Interviewer: What is the target?

Designer: A bacterial DUF433 domain-containing protein. The site is mostly helical, with hydrophobic side chains flanked by charged residues and loops.

Interviewer: The target sequence is: MSRLDRITSDPQICHGQPVVRGLRMPVQNILEMMASGMSREEILDDYPDLESDDLLAALEFGALAAGGHTVVTVNAA

The starting nanobody is: QVQLVESGGGLVQAGGSLRLSCAASGSTSGIIFMGWYRQAPGKQRELVAAILPGGETFYADSVKGRFTISRGNAKNTVYLQMNSLSVEDTAVYYCAALVNLSGGPISFGSLYAYWGQGTQVTVSS

Backbone model:
């Protein structure tokens, strides 16, 4: 199972933004926390529904999906 | 704009080591992370390791304990030390930098990824 399978999009969740595992946690929010200097431990402590592999998925998806005009398919690899 | 140039790939025997380098040039403000991805023939490109500006590192489970990502003194160069290589590590390795171009809060439309040209790593058994 690919880490990218953790990234999903549903119009009823966060306005269809890519989220991790259907949680109300957009990938961009995870990236913003990392960019602000939060550690892995701080993020997981603050958001106990998140898992370490969700952070990896956000990093992987962010670079693969960024910079293009193509919206990345979120439902499947 | 960021330009990334990889080096250090090649042919190595199983059990051996290689060190990849990625030099970033241009406008490097706004970098969220730099990292290494790899793509084997017929497979999706996957994250191998990432390093954040504060120095925190992330690794795929498949390479944890064998690979080490680090940053050079100038902070515009990242390295991937690959030890205990096996044939399953054979792939083209790409350096990437994810940048927030907004000058403010991240939105998904403000993210831009820069990629190097790729460097081949081939592990022979």

How are designs compared?

Designer: Structures and binding outcomes alike are computed, not measured. Each round mutates the nanobody that is the running best. Numbering is sequential along each chain, without an antibody scheme.

Interviewer: The first round is E56Y, in CDR2. Glu56 touches target Ser39 and holds Arg40 through a salt bridge and a backbone hydrogen bond. What happens?

Designer: Predicted binding is far weaker, with no reliable placement of the nanobody. Tyrosine probably fits poorly against this polar loop.

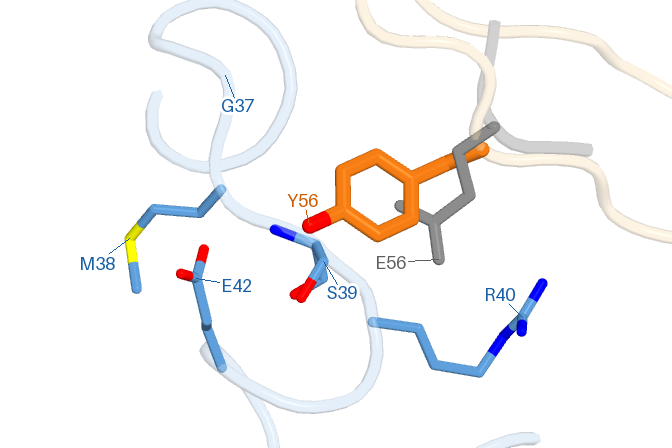
E56Y overlaid on the earlier pose near target Ser39 and Arg40, with the old side chain gray, the new orange and the target blue. Here and below, any dashes link polar atoms that lie close in one sampled model; the text counts only contacts that most of the models share.

Interviewer: And Y112H, where CDR3's Tyr112 rests on target Gly67?

Designer: It is predicted to be tolerated, without gain, so Tyr112 stays. Histidine grazes target Ala66, and binder Arg45 gains a hydrogen bond to target His69. The position seems peripheral.

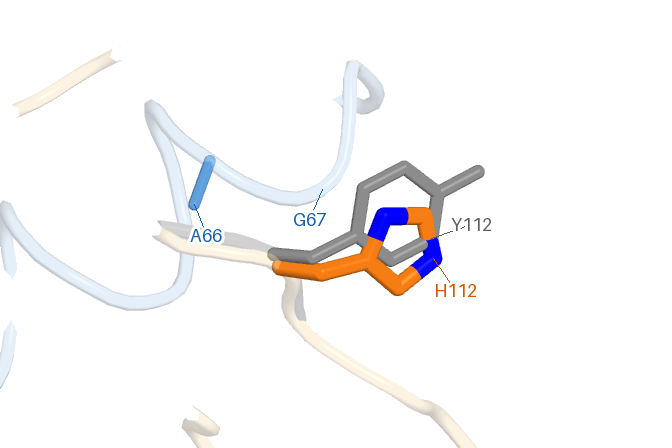
Y112H near target Ala66 and Gly67.

Interviewer: CDR1's Phe33 lies against target Leu59. What about F33W?

Designer: It is predicted to be very damaging, leaving the binding mode uncertain. The larger indole may not fit.

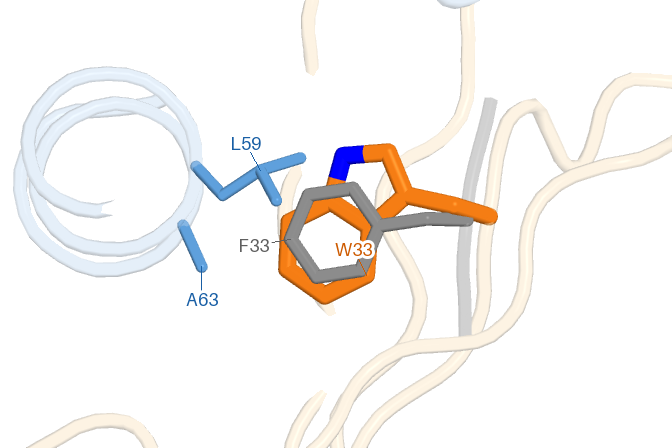
F33W near target Leu59 and Ala63.

Interviewer: F108T? In CDR3, Phe108 contacts target Phe61 and Ala65, and its backbone hydrogen-bonds to target Gln28.

Designer: This is predicted to bind better and becomes the running best. Threonine only brushes target Gln28, while binder Leu47 gains contact with target Leu56 and Leu59. A smaller residue may let the framework settle closer.

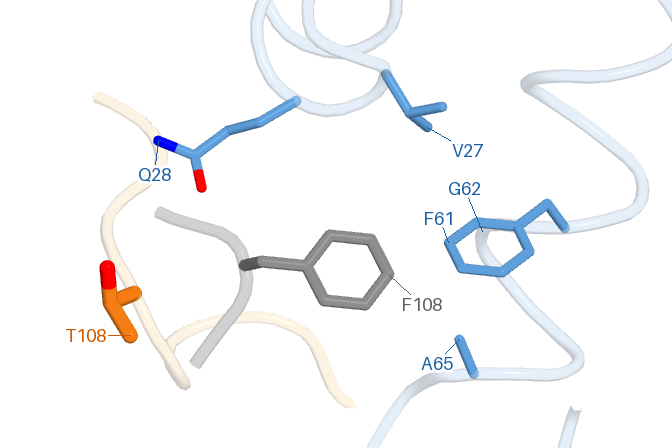
F108T near target Gln28, Phe61 and Ala65.

Interviewer: How does L52F fare? CDR2's Leu52 touches target Met34.

Designer: It is computed to be strongly unfavorable. The ring reaches target Met34 and Leu59, and the backbone of binder Thr108 bonds to target Gln28. But binder Tyr37 loses target Leu64, and binder Leu98 loses target Leu31, suggesting that the bulk disturbs packing elsewhere.

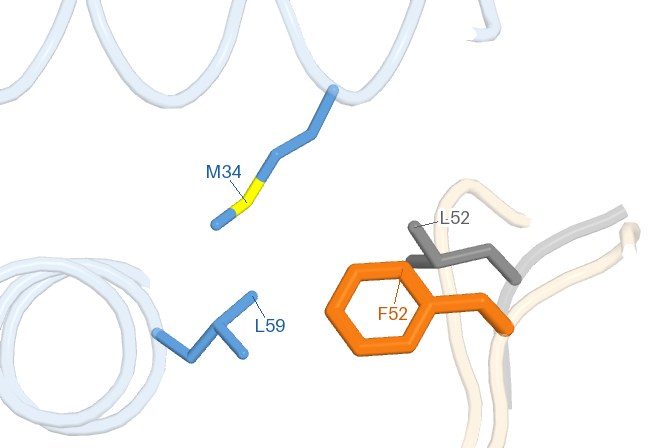
L52F near target Met34 and Leu59.

Interviewer: Next come F33Y, E56N and F58L together. Phe33 touches target Leu59, Glu56 engages target Ser39 and Arg40, and CDR2's Phe58 covers target Met34, Arg40, Leu55 and Leu59.

Designer: Predicted binding is stronger, and all three carry forward. Tyr33 adds a hydrogen bond to target Leu59's backbone. Asn56 trades the bonds with target Arg40 for hydrogen bonds to the Gly37 and Met38 backbone. Leu58 keeps the old contacts and adds target Leu56.

Elsewhere, binder Gln44 and Leu47 gain hydrogen bonds, while binder Ile32 and Tyr37 lose contacts. Satisfying backbone groups may outweigh the lost salt bridge, but no single mutation can take the credit.

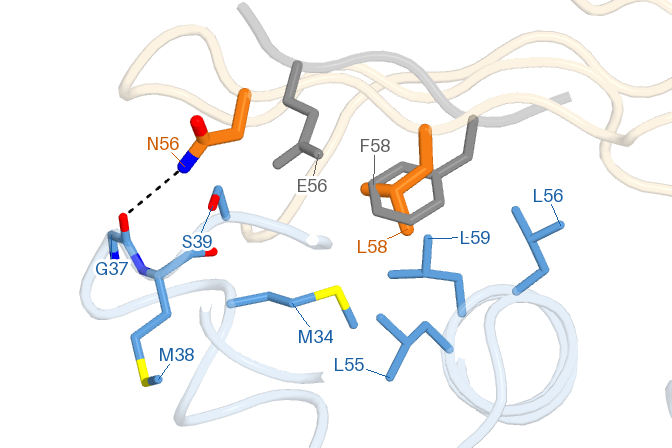
F58L and E56N near target Met34, Gly37, Met38 and Leu59.

Interviewer: What of Y33R, Y59M and L111Y? Tyr33 bonds to target Leu59, CDR2's Tyr59 skims target Leu56, and CDR3's Leu111 meets target Leu31 and Gly62.

Designer: The trio is predicted to bind much worse, and no dependable complex emerges. Charge beside a leucine or crowding at binder position 111 could be responsible.

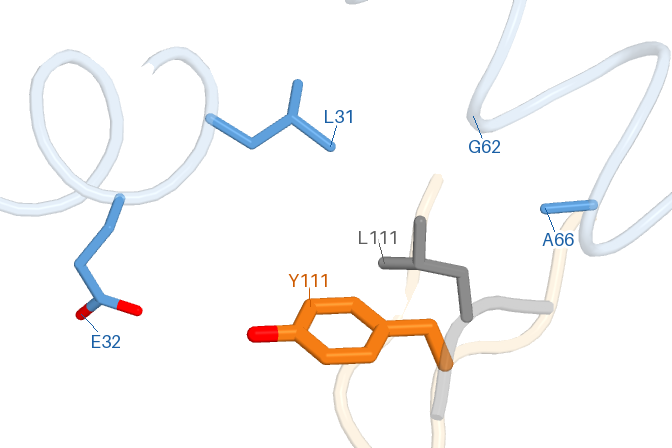
L111Y overlaid on the earlier pose near target Leu31 and Gly62.

Interviewer: G109S changes a CDR3 glycine with no consistent target contact. The result?

Designer: It is predicted to be advantageous and joins the running best. Serine has no consistent partner either, and binder Leu111 loses target Gly62, so the contacts don't explain the gain.

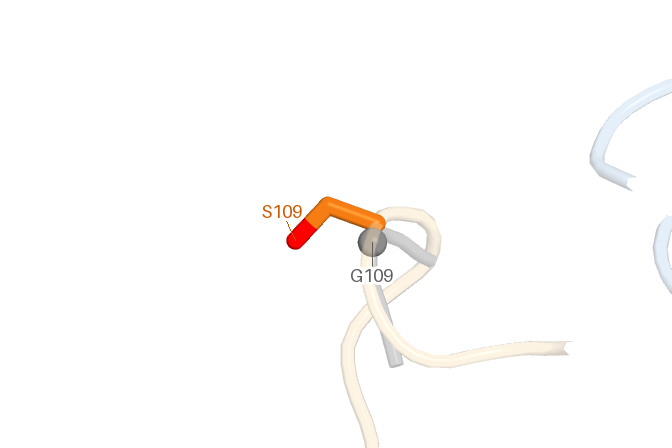
G109S, with no target residue close enough to draw.

Interviewer: Leu111 now rests on target Leu31. What does L111F do?

Designer: Predicted binding is much weaker, with no trustworthy pose. Together with the tyrosine variant, this suggests that aromatic rings fit badly here.

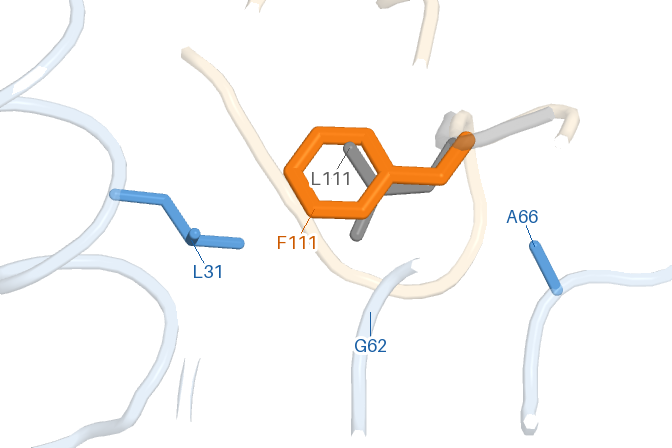
L111F near target Leu31, Gly62 and Ala66.

Interviewer: And Y112Q, with Tyr112 now lacking a regular partner?

Designer: Predicted binding is about level, so the running best stands. Glutamine just reaches target Gly67 and Gly68, probably too lightly to matter, while binder Thr108 shifts from target Pro18 to Val27.

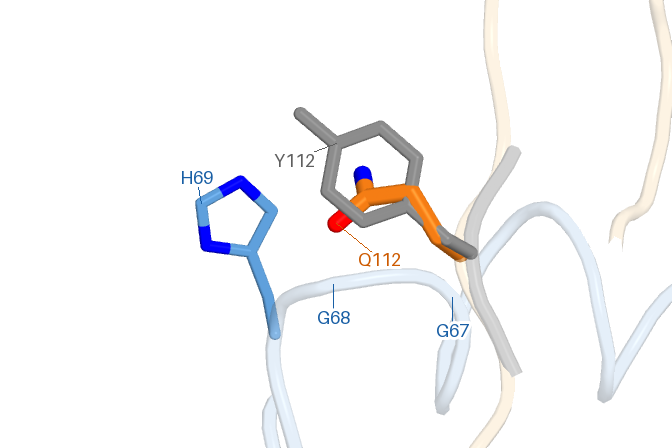
Y112Q near target Gly67, Gly68 and His69.

Interviewer: This round combines L52D, L98Y and Y112S. Leu52 touches target Met34, CDR3's Leu98 touches target Gly62, and Tyr112 has no firm contact.

Designer: The set is computed to be highly unfavorable, and its placement is unresolved. Burying aspartate against methionine may be costly, as may fitting tyrosine against the helix, but the effects can't be separated.

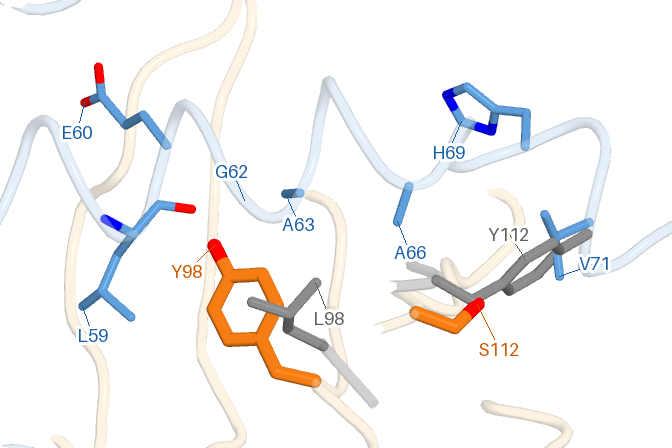
L98Y and Y112S near target Gly62, Ala66 and His69.

Interviewer: What about L52F, T108F and Y112K? Leu52 meets target Met34, Thr108 contacts target Pro18 and Phe61 with a backbone bond to Gln28, and Tyr112 remains unengaged.

Designer: Together they are predicted to be tolerated, no more, and none is kept. Phe52 adds target Leu59, Phe108 lies against target Pro18, Val27, Gln28 and Phe61, and Lys112 grazes target Ala66. The earlier penalty for L52F therefore seems to depend on the surrounding sequence.

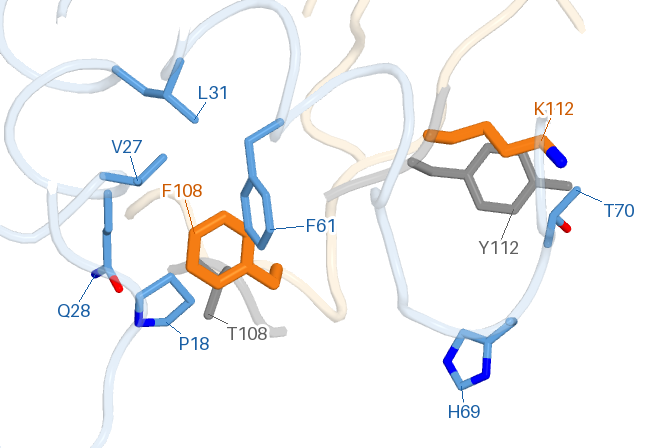
T108F and Y112K near target Pro18, Val27, Phe61 and His69.

Interviewer: P105R? In CDR3, Pro105 lightly touches target Glu32.

Designer: Predicted binding hardly changes, and proline stays. Arginine also only brushes that glutamate, with no salt bridge, so the opposite charge apparently adds little.

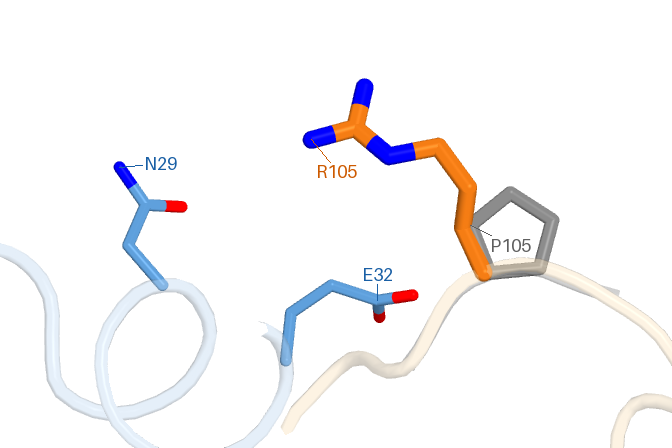
P105R near target Asn29 and Glu32.

Interviewer: Its neighbor Ile106 lies against target Leu31 and Glu32, and its backbone bonds to that glutamate. How about I106R?

Designer: It is predicted to bind far worse, without a credible pose. Hydrophobic packing probably matters more here than a possible charge pair.

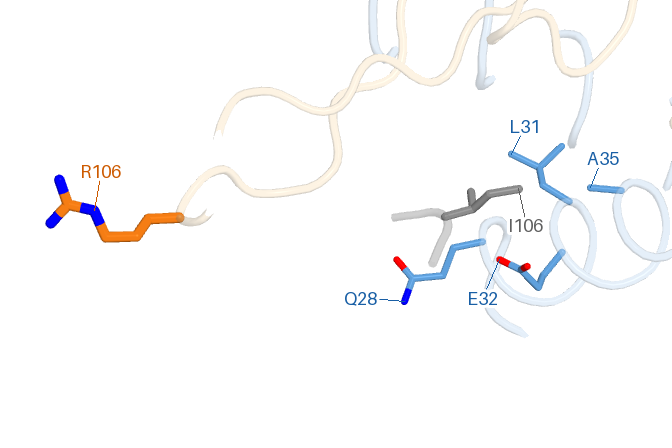
I106R overlaid on the earlier pose near target Leu31 and Glu32.

Interviewer: And L58D, where Leu58 sits among target Met34, Leu55 and Leu59?

Designer: That is predicted to be severely damaging, and the complex is poorly defined. A carboxylate would likely shed water in this greasy patch with nothing to compensate.

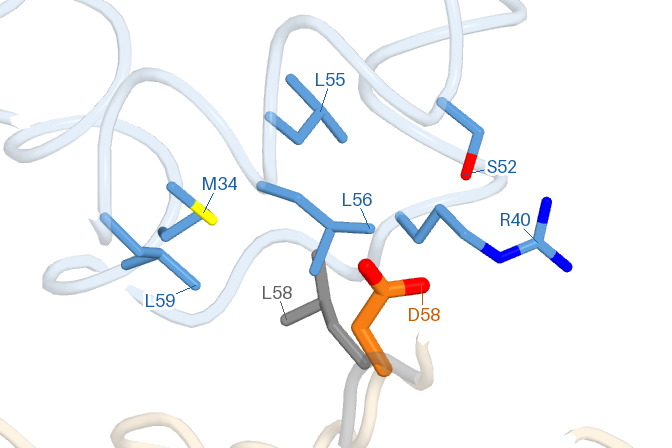
L58D overlaid on the earlier pose near target Met34, Leu55 and Leu59.

Interviewer: What do Y33F, N56Q and T108F do? Tyr33 bonds to target Leu59, Asn56 to target Gly37 and Met38, and Thr108 engages target Pro18, Gln28 and Phe61.

Designer: Predicted binding is far weaker. Phe33 keeps its packing but lacks the hydrogen bond, Gln56 bonds to the backbone of target Met38 and Arg40, and Phe108 adds target Val27 but loses the Gln28 bond. Binder Tyr37 and Tyr112 regain contacts, yet binder Leu58 loses target Met34, and binder Leu47 its bond to target Glu60. The rearranged hydrogen bonds may be the cost, though no mutation is isolated.

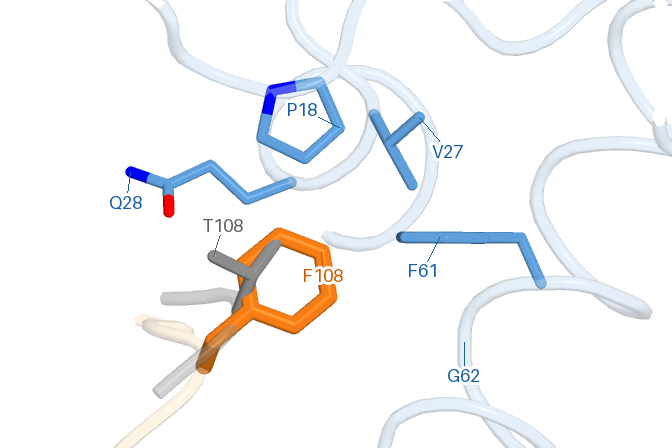
T108F near target Pro18, Val27 and Phe61.

Interviewer: Which design is best overall?

Designer: The one carrying F33Y, E56N, F58L, F108T and G109S, which has a confidently modelled interface and is predicted to bind far better than the start: QVQLVESGGGLVQAGGSLRLSCAASGSTSGIIYMGWYRQAPGKQRELVAAILPGGNTLYADSVKGRFTISRGNAKNTVYLQMNSLSVEDTAVYYCAALVNLSGGPISTSSLYAYWGQGTQVTVSS

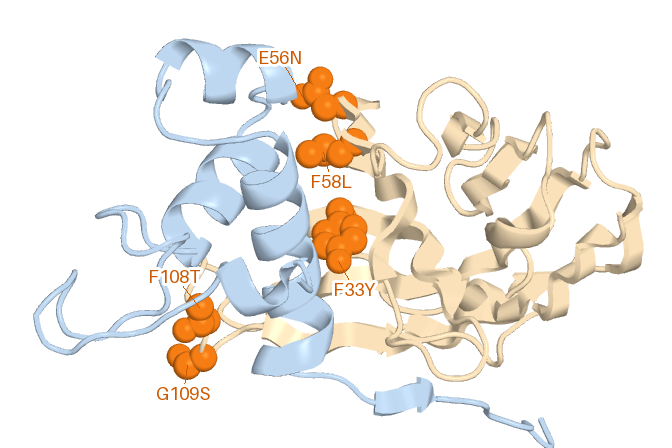
The final complex, with the target pale blue, the binder pale orange and the changed side chains as orange spheres.

Interviewer: So what does this target want from a binder?

Designer: The predictions favor aliphatic side chains on its helices: binder Leu52 and Leu58 around target Met34, binder Ile106 and Leu111 on target Leu31, and binder Leu98 on target Gly62. The nanobody's framework residues Tyr37, Leu47 and Trp115 extend that surface.

They also favor hydrogen bonds to the target backbone from binder Tyr33 and Asn56, which arrive as a set with Leu58, and small polar residues at binder positions 108 and 109. Positions 105 and 112 appear permissive. They argue against charge at binder positions 58 and 106, tryptophan at 33, tyrosine at 56 and aromatic rings at 111.